# Reshaping a nanobody against a Chitinophaga AMP-binding protein

The target is an AMP-binding protein from Chitinophaga sp. GbtcB8, possibly just one domain of it. The binder is a nanobody of 114 residues.

Target sequence: MLTYRQLDEHANRLAHYLQTKYSVGNGVLVGIFQERSEWQVISILGIMKAGAAYVPVDPAYPQERIRYILSDSDLRVLLDEAALSQFREELADYPVTALPRTLQPD

Starting nanobody: QVQLVESGGGLVQAGGSLRLSCAASGSISSYNIVGWYRQAPGKQRELVAAILLKDIIYYADSVKGRFTLSRDNAKNTVYLQMNSLKPEDTAVYYCNVQRGRAYWGQGTQVTVSS

Backbone model:
């Protein structure tokens, strides 16, 4: 079980990872296709800290709904379990500090 | 599409308090993220506080213990109680809700004088 600080630190690392690896930032959509867990919370926070918006893709949704969301949403990246596993292997490569956020609402 | 209208900002002395309100034109209980961001002059917008997945509350370290996020689902309103305000809290505060897409208010100015 992760502490609040550990969740926040992981979310900061994820924000850096998304920004660096996938050019995630203002106006970008990132999907989350995960079971409910602490890592889902980390994913949401990381996306928010990167200045992007998250799109929920719950594994419990009907398959038609999942397919529609994935085809309609223009996601830059989908954070499924495989993507999370990759990120967790690279955790140490990314800072625990919050990144500056640039948001240009239009 | 939901519309958000912030209110309650203003000028206050350091150590004072303000309560920000965000009135939504529709139900806020269905959103996975409900919260507040702020943007200070010359700085980037930052996350201040949010309710995540409808029940997990996050606060940025800079405001934890001083700010309290709450909501009234019956009134479709989100509140940010800001106590022990510091000059560093000076910013435009934006209400935000997200469900597959982010919706933003116009912002309300908070100015904390020393």
């Amino acid at each position: 079980m992760l502490t609040y600080r550990q969740l926040d630190e992981h979310a900061n690392r994820l924000a850096h990872y998304l920004q660096t690896k996938y050019s995630v930032g203002n106006g970008v959509l990132v999907g989350i296709f995960q079971e409910r867990s602490e890592w889902q919370v980390i994913s949401i926070l990381g996306i928010m800290k990167a200045g992007a918006a998250y799109v929920p893709v719950d594994p419990a949704y009907p398959q038609e709904r999942i397919r529609y969301i994935l085809s309609d949403s223009d996601l830059r990246v989908l954070l499924d379990e495989a993507a999370l596993s990759q990120f967790r292997e690279e955790l140490a490569d990314y800072p625990v500090t919050a990144l500056p956020r640039t948001l240009q609402p239009d | 599409q939901v519309q958000l209208v912030e209110s309650g900002g203003g000028l206050v002395q350091a150590g004072g308090s303000l309560r920000l309100s965000c009135a939504a034109s529709g139900s806020i209980s269905s959103y996975n993220i409900v919260g507040w961001y702020r943007q200070a002059p010359g700085k980037q917008r930052e996350l201040v506080a949010a309710i995540l997945l409808k029940d997990i509350i996050y606060y940025a370290d800079s405001v934890k213990g001083r700010f309290t996020l709450s909501r009234d689902n019956a009134k479709n309103t989100v509140y940010l109680q800001m106590n022990s305000l510091k000059p560093e809290d000076t910013a435009v505060y934006y209400c935000n809700v997200q469900r597959g897409r982010a919706y933003w208010g116009q912002g309300t100015q908070v100015t904390v004088s020393s």

The site centers on a target helix bearing the hydrophobic V41, I44, L45 and M48. Around it lie the target's aromatic Y4 and Y54 and its charged D8, R36 and K49. The nanobody meets this surface mostly through its CDR1 and CDR2 loops, while its framework reaches a target loop around L103.

All structures and shifts in binding here come from a computer model's assessment of predicted complexes, not from measurements. Residues are numbered sequentially along each chain, not by an antibody scheme. Each step alters the working design, the best one so far.

## Step 1: L52I/D55T/Y58L

These CDR2 changes are predicted to weaken binding. Originally, L52 rests on target L45 and M48, D55 forms a salt bridge with target R36, and Y58 hydrogen-bonds to target D8 and K49. The variant cannot be placed reliably, but losing the charge and the tyrosine hydroxyl may contribute.

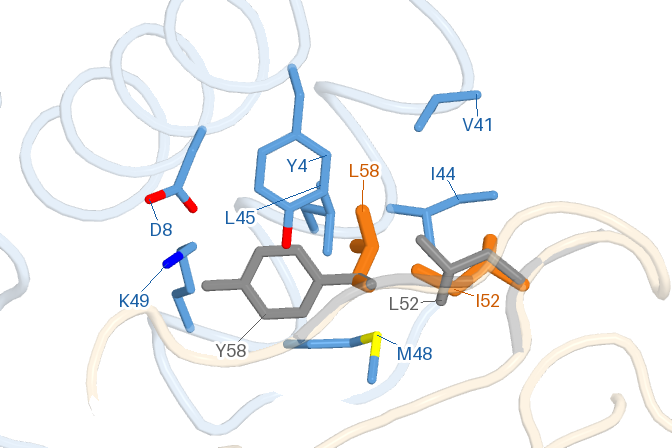
Y58L and L52I on the earlier pose, with old side chains gray, new ones orange and target residues, including D8, L45, M48 and K49, blue. Dashes in these pictures mark polar contacts in a single prediction; the description keeps to bonds found in a majority of the models.

## Step 2: I33R/L53I/G100N

Predicted binding is weaker with I33R/L53I/G100N. In CDR1, I33 sits against target I44, M48 and Y54. CDR2's L53 also touches target I44, while CDR3's G100 only skims the surface. No dependable structure emerges, though arginine's charge plausibly suits this greasy patch poorly.

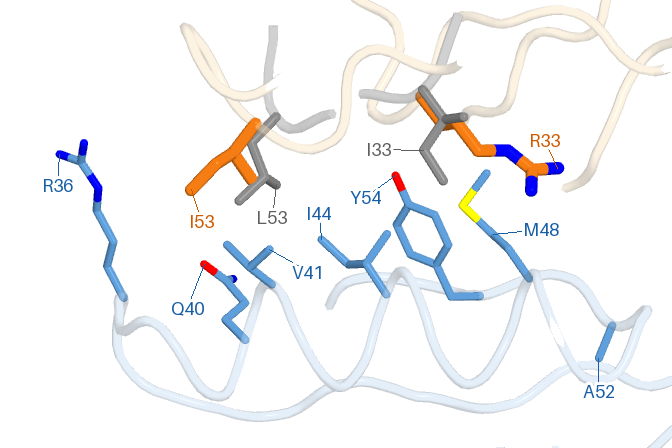
I33R and L53I near target I44, M48 and Y54.

## Step 3: Y58W/Q98R/G100K

This trio also lowers predicted binding. Tryptophan removes the hydroxyl of Y58, which hydrogen-bonds to target D8 and K49, and two CDR3 positions lying loosely near target Y54 become positive. The resulting complex is too uncertain to show which change matters.

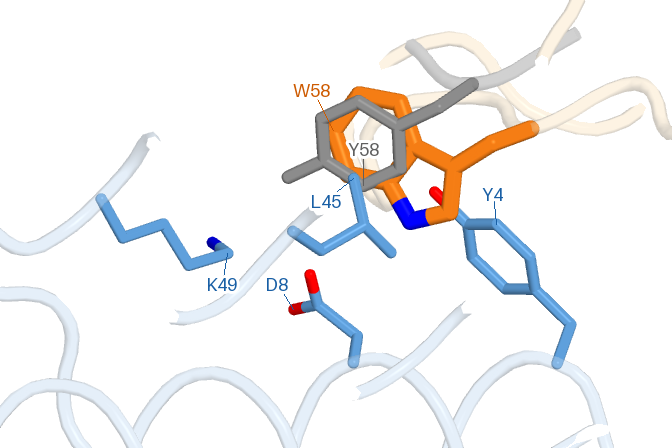
Y58W with target Y4, D8, L45 and K49.

## Step 4: A50K/L53A/G100D

A50K/L53A/G100D is predicted to weaken binding. A long, charged lysine replaces CDR2's small A50 beside target M48, and alanine removes most of the side chain touching target I44. Either could hurt, but without a trustworthy pose their effects, and that of the aspartate, remain guesses.

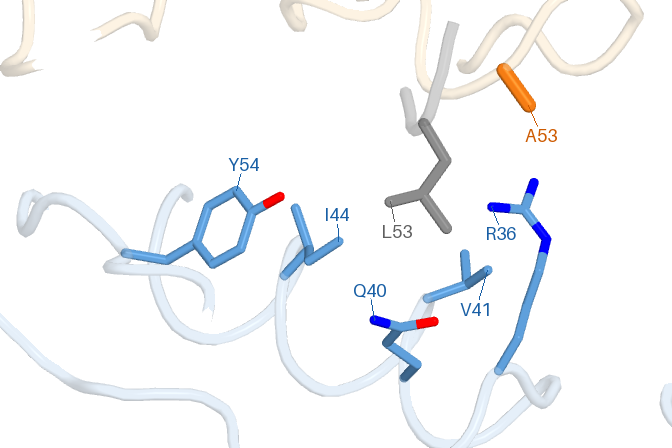
L53A on the earlier pose, near target R36, I44 and Y54.

## Step 5: L52F

With L52F, predicted binding is stronger. Leucine contacts target L45 and M48, and phenylalanine keeps both while extending to V41 and I44 on the same helix. The broader ring probably covers this hydrophobic face more completely.

Nearby, binder Y37 trades packing against target M48 for a hydrogen bond to its backbone, and binder N32 loses its hydrogen bond to target Y54. L52F enters the working design.

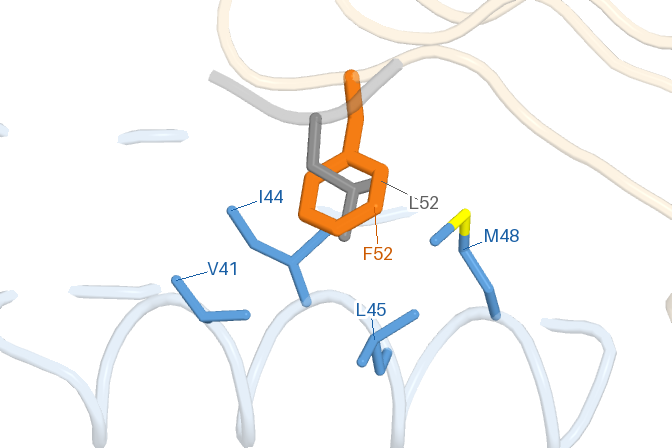
L52F with target V41, I44, L45 and M48.

## Step 6: F52Y/Y58T/R101F

Predicted binding is far weaker after these changes, and the model finds no convincing arrangement. F52Y adds a hydroxyl to a ring surrounded by nonpolar target side chains, where it may lack a partner. Y58T removes the ring that lies against target Y4 and L45, while R101F alters a CDR3 residue that only grazes target L29 and A53.

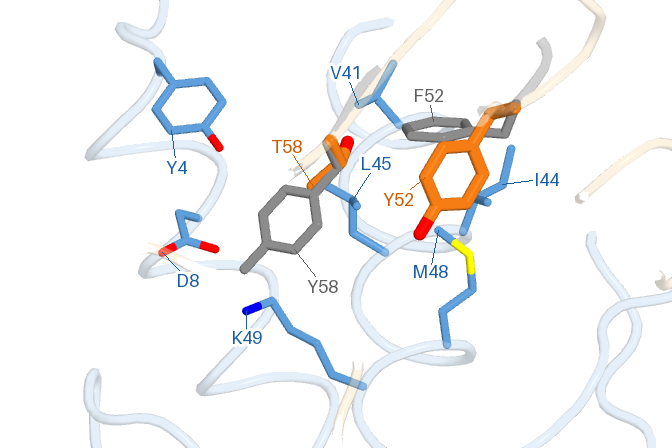
F52Y and Y58T on the earlier pose, with target Y4, I44, L45 and M48.

## Step 7: I33A/L53D

I33A/L53D is predicted to strengthen binding greatly. Position 53 exchanges a hydrophobic contact with target I44 for a salt bridge to target R36. The smaller A33 still touches target M48 but lets go of target Y54, which gains backbone-mediated hydrogen bonds with binder N32 and Q98.

Plausibly, aspartate supplies a complementary charge while alanine lets neighboring residues settle closer. Neither is tested alone, so the gain belongs to the pair, and both are carried forward.

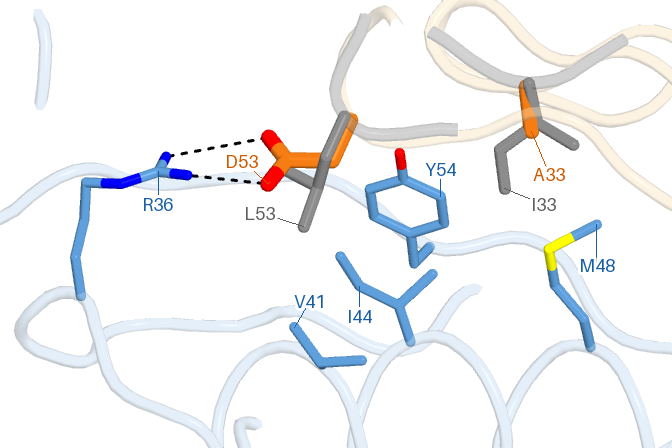
L53D and I33A among target R36, I44, M48 and Y54.

## Step 8: G100D

G100D leaves predicted binding about the same. Glycine brushes target L29 and V55, and aspartate brushes only the former, with no salt bridge to use its charge. The working design keeps glycine.

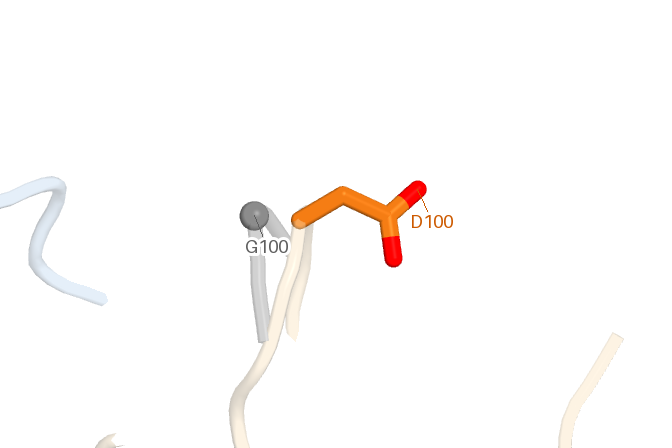
G100D, with no target residue close enough to draw.

## Step 9: S30D

Predicted binding is essentially unchanged by S30D. Neither side chain at this CDR1 position makes a lasting contact with the target, and the change is set aside.

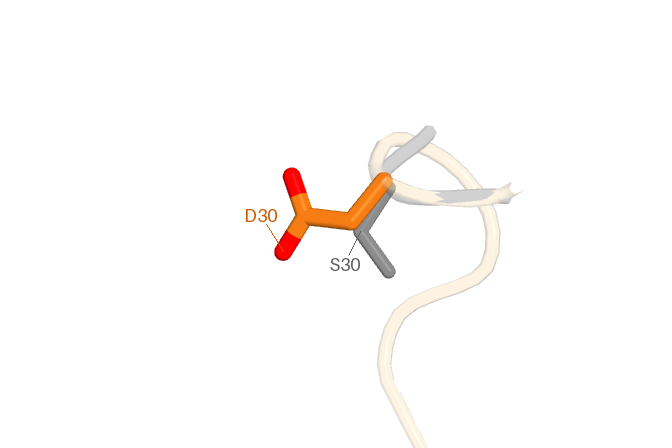
S30D, with no target residue within drawing range.

## Step 10: A102S

A102S makes little difference to predicted binding. This CDR3 alanine lightly touches target A53, and serine adds only a glancing contact with target A52. Alanine stays.

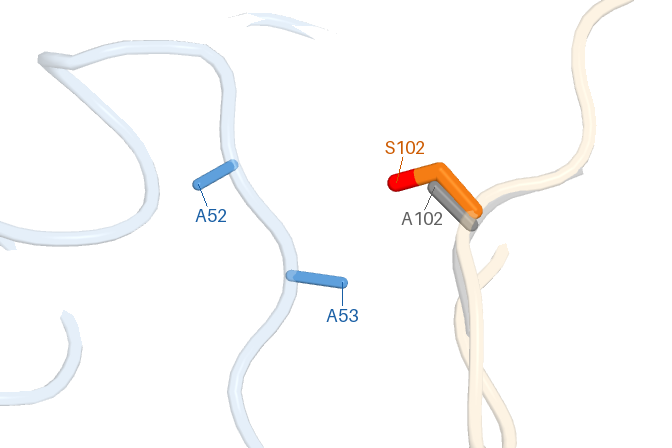
A102S beside target A52 and A53.

## Step 11: A33L/F52A/R101K

Together these changes are predicted to weaken binding sharply. F52 presses against target V41, I44 and L45, whereas alanine hardly reaches the helix. L33 regains contact with target Y54, and position 101 remains peripheral. Losing the ring is a likely cause, although renewed bulk at 33 may add to it.

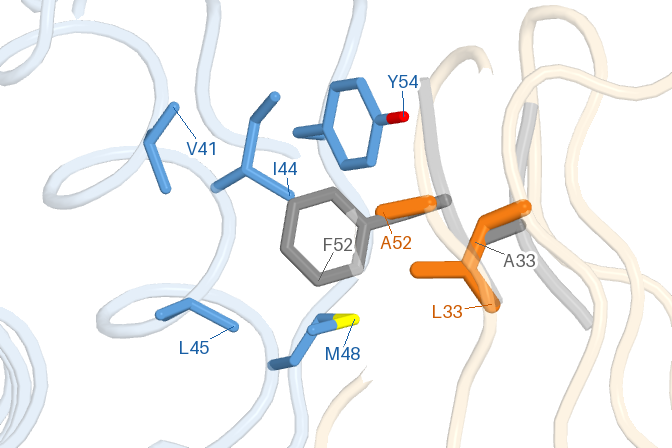
F52A and A33L with target V41, I44, L45, M48 and Y54.

## Step 12: I56A/Y58N

Predicted binding is much weaker with I56A/Y58N. Beforehand, Y58 lies against target L45 and K49, and I56 grazes target V41. Afterward the nanobody adopts a different pose, with the new residues only skimming target P56, Y61 and R65. The smaller side chains may offer too little nonpolar surface to hold CDR2 in place.

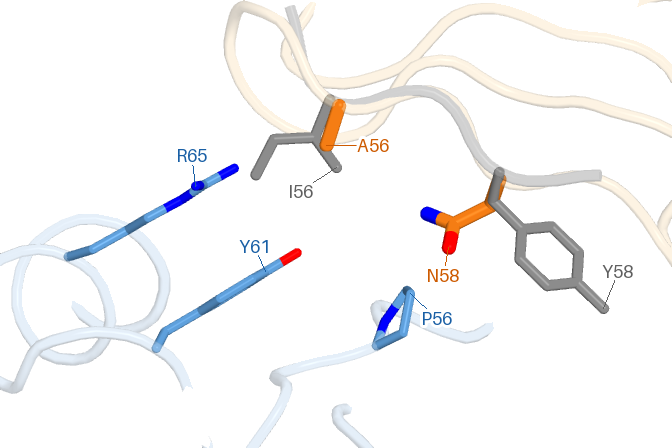
Y58N and I56A near target P56, Y61 and R65, with the old binder laid onto the new pose.

## Step 13: K54E

Under K54E, predicted binding holds roughly steady. Neither lysine nor glutamate at this CDR2 position engages the target consistently, which probably explains why a full charge reversal is tolerated. The working design is unchanged.

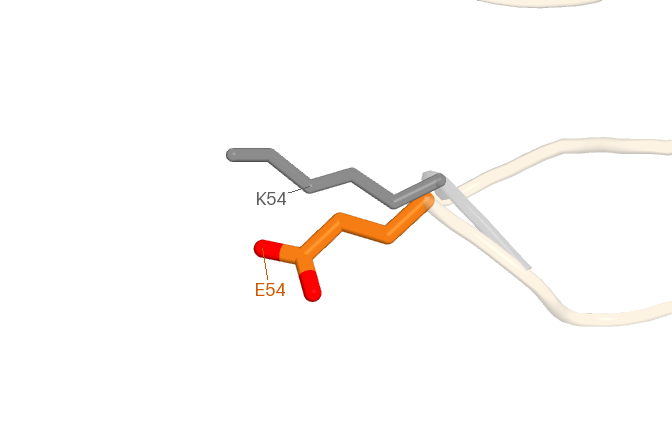
K54E, with no target residue near enough to show.

## Step 14: A33D/I56L/R101K

This combination makes predicted binding far weaker and leaves the pose unresolved. A33 touches target M48, so aspartate could bury a charge against a nonpolar side chain. The other two changes are conservative swaps at marginal contacts, though they cannot be ruled out.

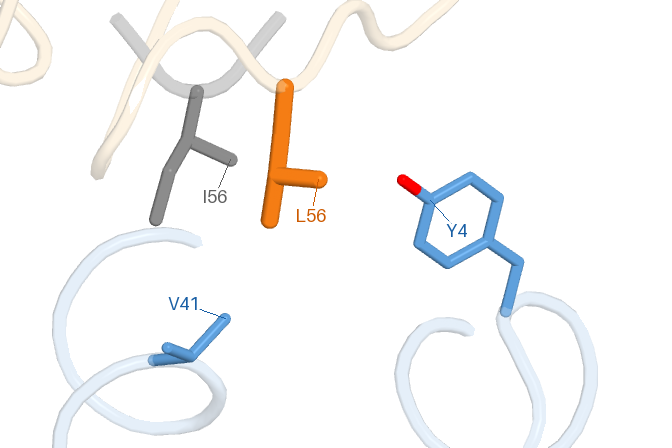
I56L near target Y4 and V41.

## Step 15: D53F/Y58W/Y59Q

D53F/Y58W/Y59Q is predicted to weaken binding greatly. The new residues do find partners: F53 meets target V41 and I44, W58 spreads across target Y4, D8, L45 and K49, and Q59 preserves a backbone hydrogen bond to target Y4.

However, D53's salt bridge to target R36 disappears, and binder N32 loses its packing and hydrogen bond with target Y54. Extra aromatic contact apparently cannot make up for those losses.

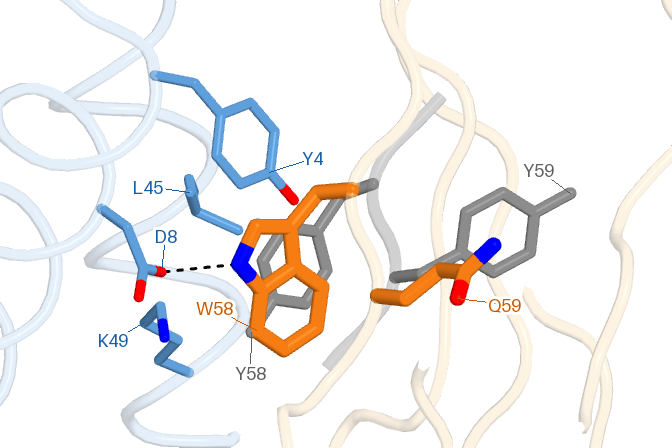
Y58W and Y59Q with target Y4, D8, L45 and K49.

## Step 16: K54E/Y58I/G100D

Predicted binding is stronger with K54E/Y58I/G100D. Where Y58 contacts target L45 and K49, I58 lies against target Y4 and V41, and the pose shifts. In the framework, Y37 now meets target L103, Q39 hydrogen-bonds to target Q104, and Q44 bonds to the backbone of target L99. Binder A33, Y37 and L47 give up contacts with target M48.

E54 and D100 still make little or no contact, and each was neutral alone. That points to Y58I, perhaps by allowing a better framework fit, although the changes may cooperate. All three are kept.

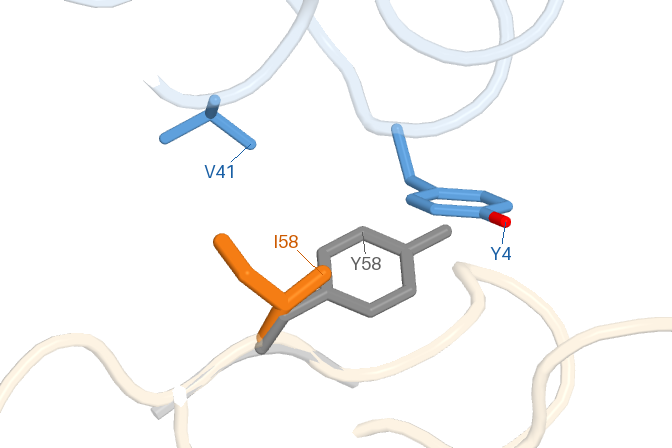
Y58I beside target Y4 and V41, with the old binder laid onto the new pose.

## The resulting design: I33A/L52F/L53D/K54E/Y58I/G100D

The design from step 16 is the best overall, with far stronger predicted binding than the starting nanobody and a confidently modelled interface.

Final sequence: QVQLVESGGGLVQAGGSLRLSCAASGSISSYNAVGWYRQAPGKQRELVAAIFDEDIIIYADSVKGRFTLSRDNAKNTVYLQMNSLKPEDTAVYYCNVQRDRAYWGQGTQVTVSS

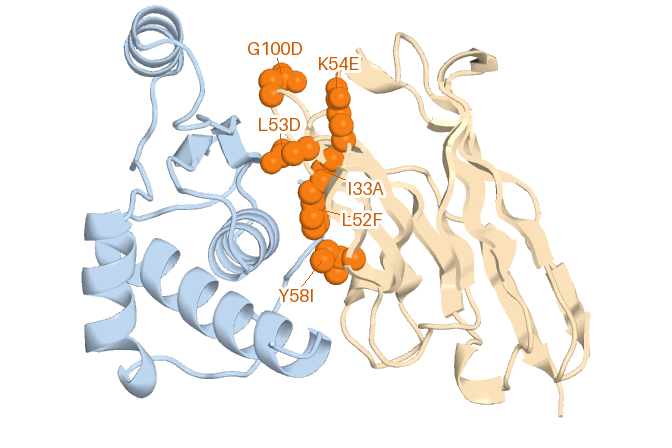
The whole final complex, with the target pale blue, the binder pale orange and side chains that differ from the start as orange spheres.

## What this target wants from a binder

The predictions favor a hydrophobic center with well-placed polar partners around it. Phenylalanine at binder position 52 covers target I44, L45 and M48, and is the only gain traced to a single change. A small alanine at 33 paired with aspartate at 53 is strongly favored. In the final pose, D53 hydrogen-bonds to target Q40 and Y54, while D55 supplies the salt bridge to target R36.

Binder N32 and Q98 hydrogen-bond to the backbone of target Y54. Isoleucine at 58 appears to suit target Y4 and V41, though the other replacements there came with additional changes and cannot be ranked separately. The framework contributes too, with Y37, Q39, Q44, R45 and W104 engaging the target loop from L99 to P105, and CDR3's R101 pairs with target D106.

The combinations that fared poorly suggest avoiding charge or bulk at binder position 33, a smaller or more polar residue at 52, and loss of the acids at 53 and 55. Isolated changes at the peripheral positions 30, 54, 100 and 102 do little for predicted binding.